The surface covered by this binder is a largely hydrophobic stretch of helices, interrupted by a glutamate and bordered by a loop carrying proline and phenylalanine. It belongs to an exosortase system-associated protein of the TIGR04073 family, from Methylococcaceae. The binder is a 77-residue minibinder that presents two helices to it. All structures and binding changes here are computed, not measured.

Target sequence: MKQFRTLTLATAFALMTLASGAQADSAQKFGRGLAGMTCGVLELPGNIVKETRAKGPIGIPVGLALGVGMIVTRELVGVYEFLTAPFPVPPGFRPILSPEYPWDYFK

Starting binder: SERLERALERFVRDRVSFISRLAALRGELHSKIASGDLSPEDRREILEEVLEVVREMIGSTLEFVAVLIEEAIEAHQ

Predicted complex (target, then binder):
Amino acid sequence: MKQFRTLTLATAFALMTLASGAQADSAQKFGRGLAGMTCGVLELPGNIVKETRAKGPIGIPVGLALGVGMIVTRELVGVYEFLTAPFPVPPGFRPILSPEYPWDYFK
Amino acid sequence: SERLERALERFVRDRVSFISRLAALRGELHSKIASGDLSPEDRREILEEVLEVVREMIGSTLEFVAVLIEEAIEAHQ
């Protein structure tokens, strides 16, 4: 009896821990969506920095073109992640875009 | 510059409005999913409102980016 109740409590604790992990992943997706909708404009300087580091000065016009496109993409993905944060879509609450946050270009 | 400051202020105001409208739509959507009352009409209405907000958001963003580019050109001259 005592051993059986101990196993039951351990199982319940493990399930609660897993549920907490799913809530943290959902909250992370929500925050990521909010970041995309609010800070998506950072894609412009971020892509300029990224392309300049990779290609030198020619990266500036390339980064400008890519950055404008990525602002729109980040905002669209941000709305999606904000609205669907509780759902594991894509599976595992995976980020859709790379880098995960608009400010990660500057790390 | 005064132009950049005005554009930034407008951009921020627009974002607050867009997020508020999307938060209300998110709440309506999740409530109807939880209760099982999400009709085809509800889905269409919510989607159309989300798309309207997204269209306005993209427009607001492009307006701000245009100011950023114009300011950069003038500063380089």

Each round edits the reference, the best design so far, and is judged against it.

Round 1 makes Arg15→Tyr in the binder's first helix. The arginine forms a salt bridge with target Glu75 and a hydrogen bond to the backbone of target Met37. The variant's predicted affinity is far lower. No reliable bound structure emerges, suggesting that the starting design depends on these polar links.

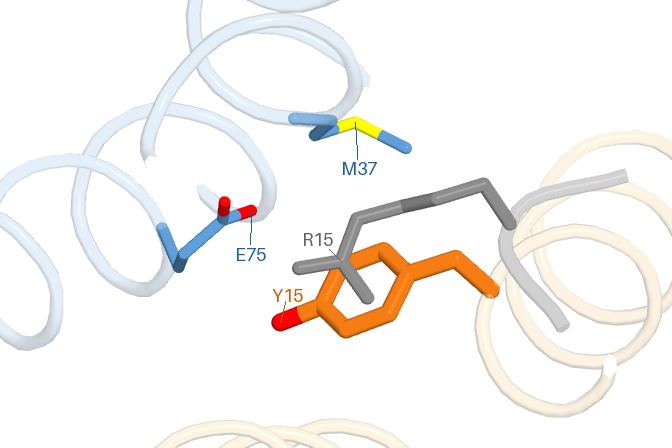
Arg15→Tyr beside target Met37 and Glu75, with the old side chain gray, the new one orange and target residues blue. Here and below, any dashes link polar atoms that lie close in one sampled model; the text counts only contacts that most of the models share.

Round 2 combines Arg15→Ser/Glu63→Arg/Glu74→Ala, replacing the same arginine and two second-helix glutamates that lack steady target contacts. Given these edits, modelled binding drops sharply. The binder cannot be placed with confidence. Serine is probably too short to replace the arginine's links, though the other edits may contribute.

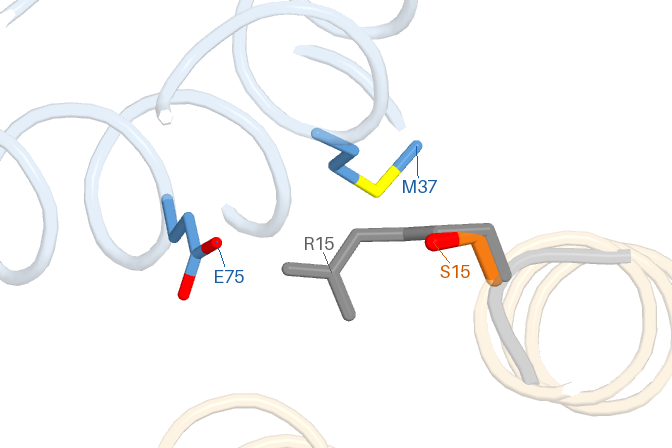
Arg15→Ser, overlaid on the reference pose, with target Met37 and Glu75.

Round 3 tries Ile58→Asp, where the second helix rests against target Val72. Its computed effect is to reduce binding greatly. No dependable pose results, plausibly because burying a carboxylate against valine, near the target's acidic Glu75, is costly.

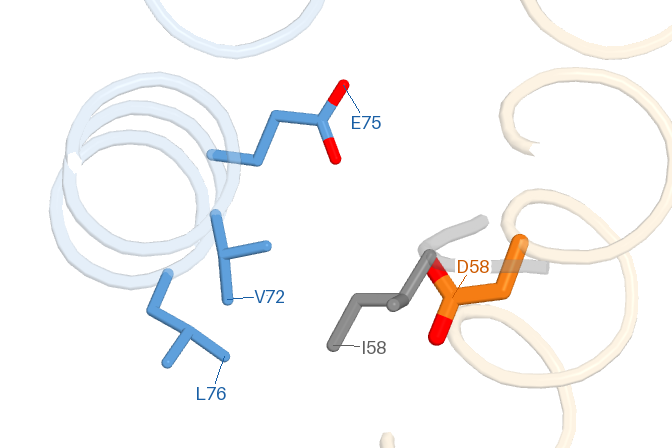
Ile58→Asp, overlaid near target Val72, Glu75 and Leu76.

Round 4 makes Ala24→Glu/Gly27→Val/Glu63→Ala, at positions without steady target contacts. The predicted verdict is essentially unchanged binding, and the reference stays. The new side chains also remain uninvolved, which probably explains the tolerance, although binder Val54 gains contact with target Leu76.

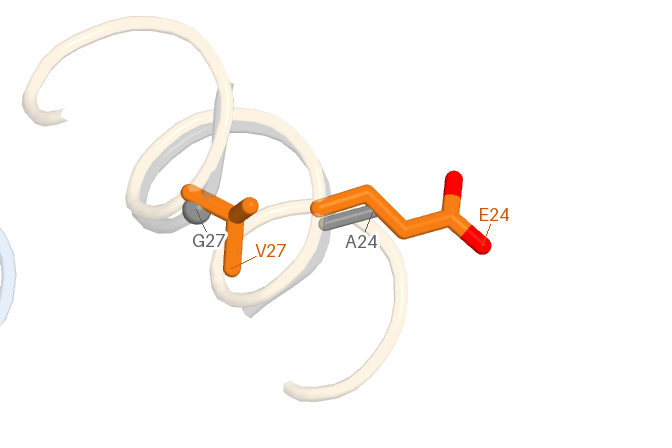
Ala24→Glu/Gly27→Val, with no target residue close enough to draw.

Round 5 combines Arg15→Leu/Ile19→Val/Thr61→Asp. Arg15 and Thr61 both make polar links to target Glu75, while Ile19 grazes target Leu34, Met37 and Thr38. In the model, the combination appears to compromise binding severely, leaving no trustworthy pose. Loss of the arginine is a likely contributor, but no edit is isolated.

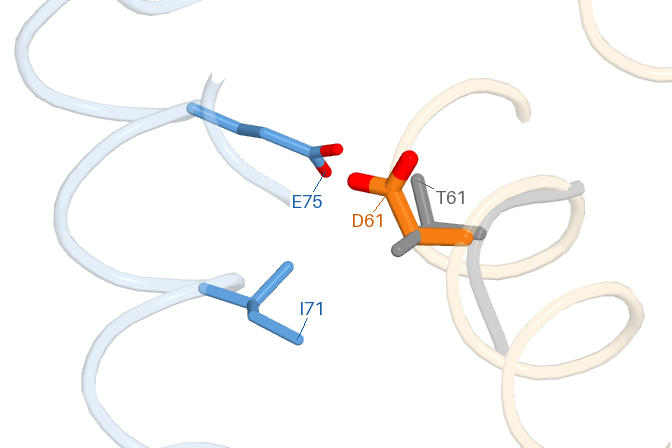
Thr61→Asp, overlaid near target Ile71 and Glu75.

Round 6 makes Ile19→Ser/Arg26→Tyr/Ile58→Leu. Besides the two isoleucines already described, this replaces a first-helix arginine that lies against target Phe30, Phe82 and Leu83 and hydrogen-bonds to the Phe82 backbone. The set is predicted to weaken binding. The bound arrangement becomes uncertain, perhaps partly because tyrosine cannot reproduce arginine's flexible reach.

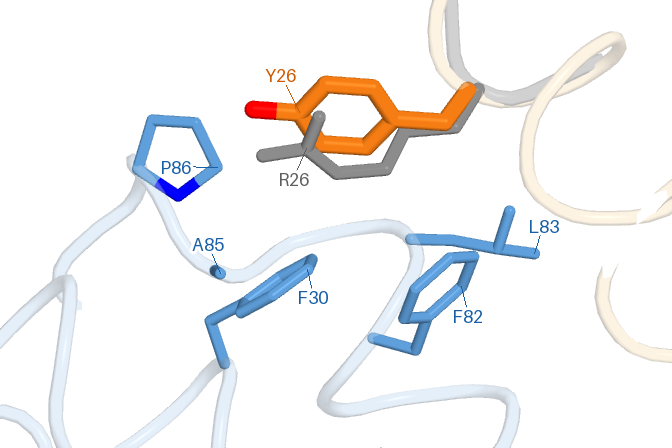
Arg26→Tyr, overlaid near target Phe30, Phe82 and Leu83.

Round 7 tests Phe11→Tyr/Leu22→Tyr/Arg26→Met along the first helix. Phe11 brushes target Val41, Leu22 meets target Val79 and Phe82, and Arg26 holds the contacts just described. This variant has far lower predicted affinity and no credible pose. Methionine cannot donate the arginine's hydrogen bond, and Tyr22 may crowd the interface; either could matter.

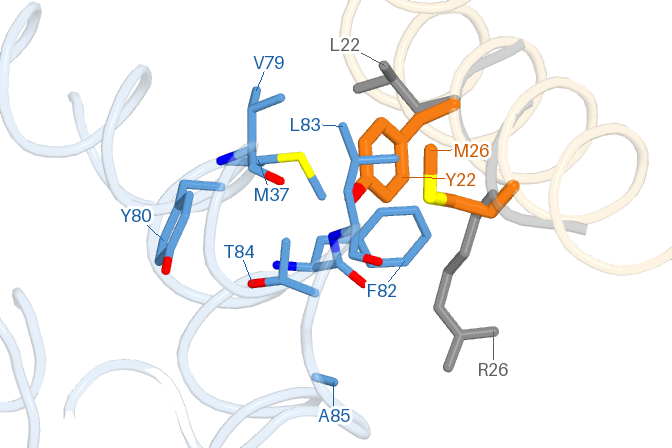
Leu22→Tyr/Arg26→Met, overlaid near target Met37, Val79, Phe82 and Leu83.

Round 8 makes Leu29→Val, shortening a first-helix residue that only skims target Leu83. With this edit, computed binding drops. Val29 has no steady contact, and despite new packing elsewhere, binder His30 loses target Leu83 and Pro86, while binder Ile33 loses target Phe87. The leucine may help seat this end of the helix against the target loop.

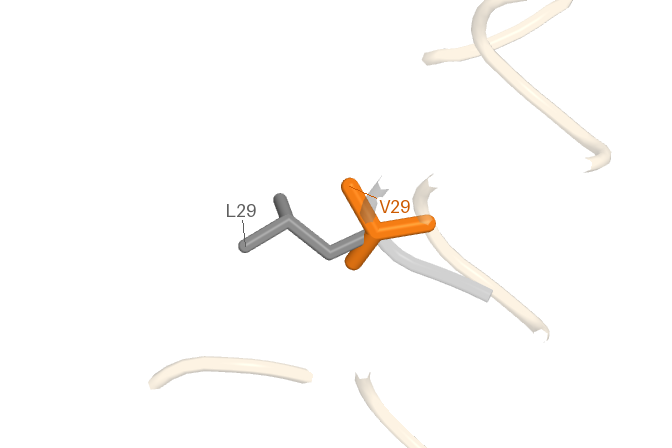
Leu29→Val, with the old binder overlaid on the new pose and no target residue near enough to draw.

Round 9 combines Asp42→Glu/Thr61→Asp/Leu62→Phe in the second helix. Of the old residues, only Thr61 steadily touches the target, at Glu75. The predicted effect is to boost binding, and the variant becomes the reference. Phe62 reaches target Val68 and Ile71, Asp61 lies against target Val41 and Ile71, and Glu42 stays uninvolved. Binder Val65 also picks up target Leu44. The added hydrophobic packing plausibly outweighs repulsion between Asp61 and the nearby target Glu75. Thr61→Asp was also present in round 5, so an edit cannot be judged from one combination.

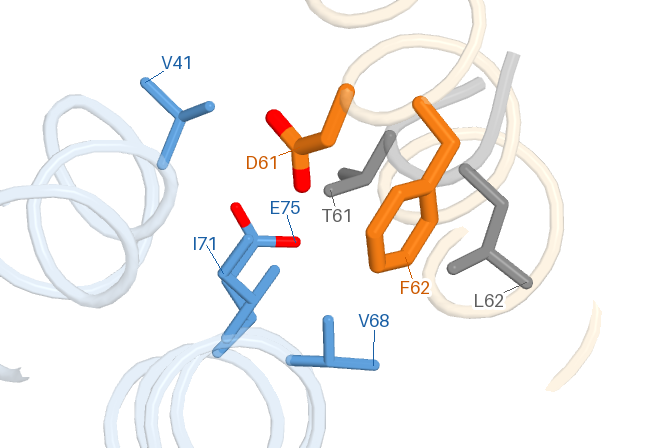
Thr61→Asp/Leu62→Phe with target Val41, Val68, Ile71 and Glu75.

Round 10 makes Ile33→Met/Val54→Ala/Leu68→Met. In this reference, Val54 contacts target Leu76 and Val79, while the other two have no steady partner. The computed verdict is improved binding, and all three edits carry forward. Met33 reaches target Phe87, Ala54 retains only glancing contact, and binder Met68 makes no steady contact. Binder Ile58 now also meets target Glu75 and Leu76, so the smaller alanine may let the helix settle closer, though the credit cannot be divided.

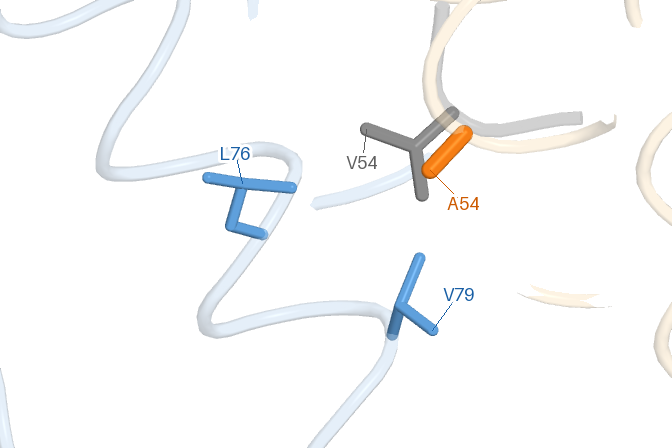
Val54→Ala with target Leu76 and Val79.

Round 11 tests Ile19→Val/Val65→Ala/Glu74→Ala. Ile19 now rests on target Leu34 and Thr38, Val65 rests on target Leu44, and Glu74 has no steady partner. By the calculation, the set appears to boost binding, and it joins the reference. Val19 shifts to target Met37, Ala65 only brushes the target, and Ala74 remains free. Binder Arg15, Leu22 and Asp61 gain packing against target Thr38, Met37 and Glu75, respectively. Trimming side chains may allow a closer overall fit.

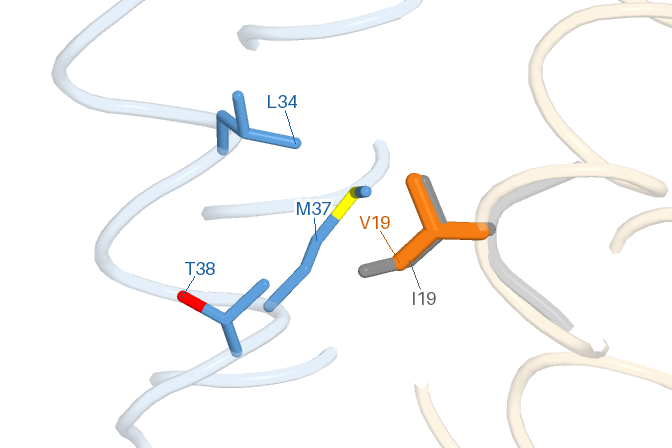
Ile19→Val with target Leu34, Met37 and Thr38.

Round 12 makes Ser31→Gly, at a first-helix position with no lasting target contact. The edit is predicted to leave binding about the same and is not kept. Glycine makes no steady contact either, consistent with a position outside the interface.

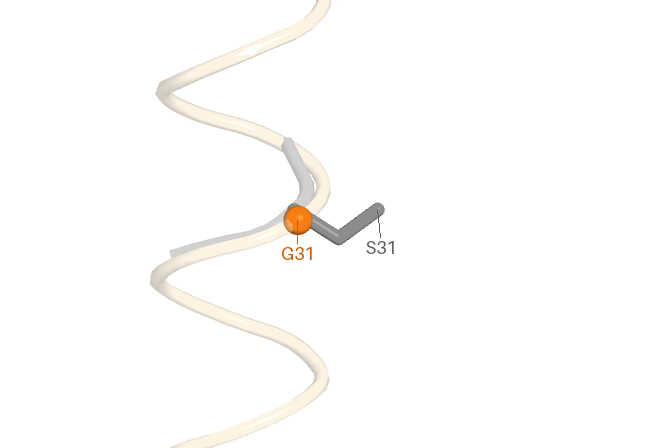
Ser31→Gly, with no target residue within drawing range.

Round 13 tries Val50→Ile, enlarging a second-helix residue that sits against target Leu83. The variant's predicted affinity is lower. Ile50 keeps the same partner, while binder Asp61 loses its packing against target Glu75. These contacts do not clearly explain the decline.

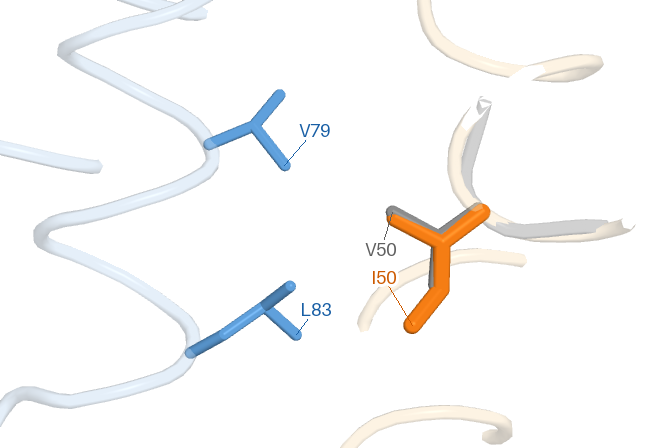
Val50→Ile with target Val79 and Leu83.

Round 14 combines Phe11→Asp/Val19→Leu/Phe62→Glu. Phe11 now leans on target Val41, Val19 on target Met37, and Phe62 on target Val68, Ile71 and Val72. Given these edits, modelled binding falls steeply, with no well-defined complex. Replacing two aromatic rings with charges at hydrophobic sites is the likely cause.

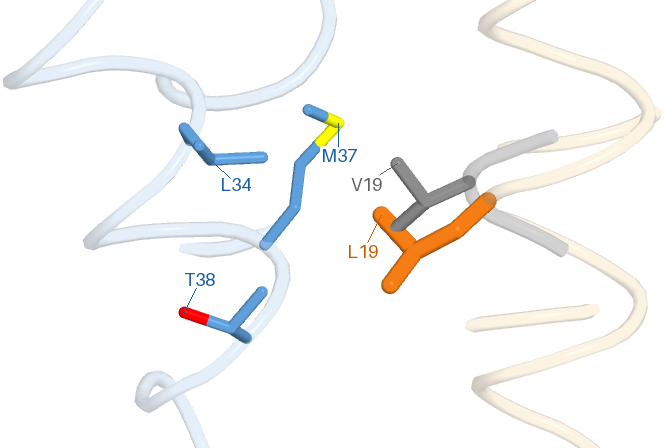
Val19→Leu with target Leu34, Met37 and Thr38.

Round 15 applies Arg15→Tyr to the current reference, where the arginine keeps its links to target Met37 and Glu75 and also touches target Thr38. The computed effect is to leave binding much as it was, so arginine stays. Tyr15 lies against Thr38 and hydrogen-bonds to Glu75. The contrast with round 1 suggests that an interface better supported elsewhere depends less on the salt bridge.

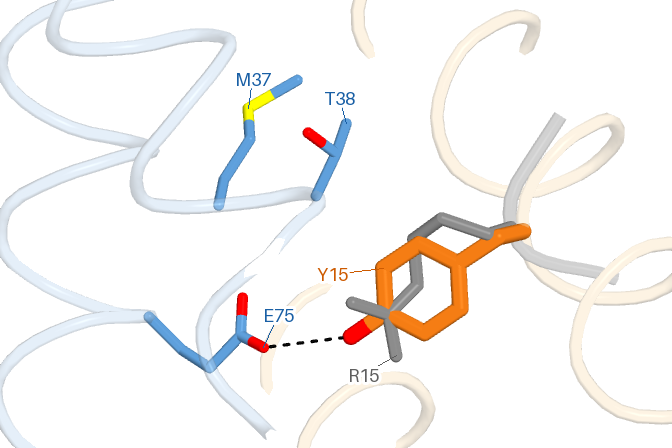
Arg15→Tyr with target Met37, Thr38 and Glu75.

Round 16 makes Met68→Phe, where the binder's second helix grazes target Val41. The predicted verdict is improved binding, and the edit is kept. Phe68 has no steady target contact, so contacts do not explain the gain. It might instead support the binder's own fold.

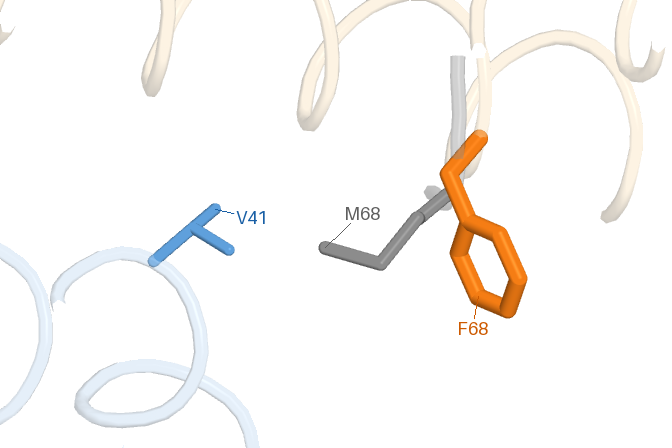
Met68→Phe with target Val41.

Round 17 tests Leu22→Phe/Ala23→Lys/Phe62→Tyr. Leu22 contacts target Met37 and Phe82, Ala23 skims that same phenylalanine, and Phe62 covers target Val68, Ile71 and Val72. In the model, the set appears to compromise binding greatly, and no reliable pose remains. All three side chains grow and two gain polar groups, which may overfill a close, hydrophobic interface.

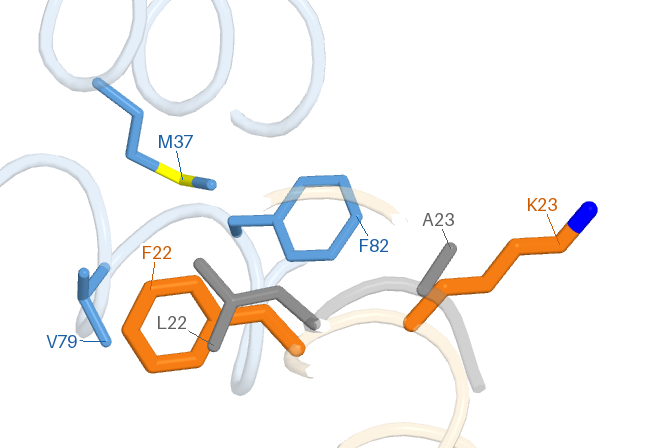
Leu22→Phe/Ala23→Lys with target Met37, Val79 and Phe82.

Round 18 makes Phe62→Thr alone, over the same patch of target Val68, Ile71 and Val72. The edit is predicted to weaken binding greatly. Thr62 makes no steady contact, binder Ile58 loses target Val72 and Glu75, and binder Asp61 loses target Val41. The ring seems both to cover the patch and to keep its neighbours seated, supporting a role for it in round 9.

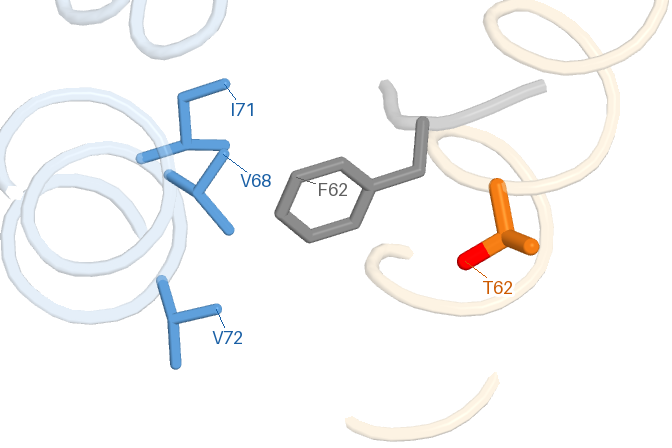
Phe62→Thr with target Val68, Ile71 and Val72.

Round 19 tries Arg26→His, replacing the residue that spans target Phe30, Phe82 and Leu83 and bonds to the Phe82 backbone. The variant has far lower predicted affinity, and its placement is uncertain. Histidine probably lacks the reach to supply both the packing and the hydrogen bond.

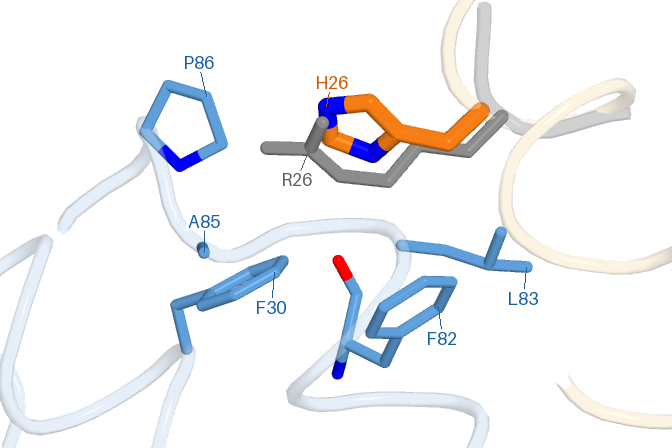
Arg26→His, overlaid near target Phe30, Phe82 and Leu83.

The best design is the reference from round 16, predicted to bind far better than the start. It carries Ile19→Val/Ile33→Met/Asp42→Glu/Val54→Ala/Thr61→Asp/Leu62→Phe/Val65→Ala/Leu68→Phe/Glu74→Ala.

Final binder: SERLERALERFVRDRVSFVSRLAALRGELHSKMASGDLSPEERREILEEVLEVAREMIGSDFEFAAVFIEEAIAAHQ

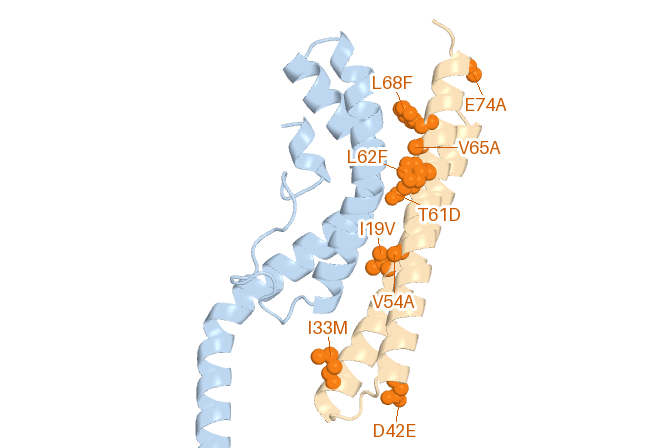
The final complex, with the target pale blue, the binder pale orange and side chains that differ from the start as orange spheres.

Against this target, the predictions favor close hydrophobic packing secured by two binder arginines. Arg26 combines packing with a hydrogen bond to the target's Phe82 backbone, and every variant replacing it fares worse. Arg15 pairs with target Glu75, with tyrosine an adequate substitute only in the more developed interface. On the second helix, the predictions favor phenylalanine at 62 and a nonpolar isoleucine at 58, together covering target Val68, Ile71, Val72 and Leu76.

Around these anchors, the favored binder has moderate aliphatic side chains at 19, 22 and 50, and retains Leu29 near His30 and Met33, which meet the target loop. Alanines at 54 and 65 and aspartate at 61 are supported only as parts of combinations, while Phe68 helps without a steady contact. The changes to avoid are charges facing the hydrophobic patches, a small or polar residue at 62, and added bulk at 50 or, less certainly, around 22.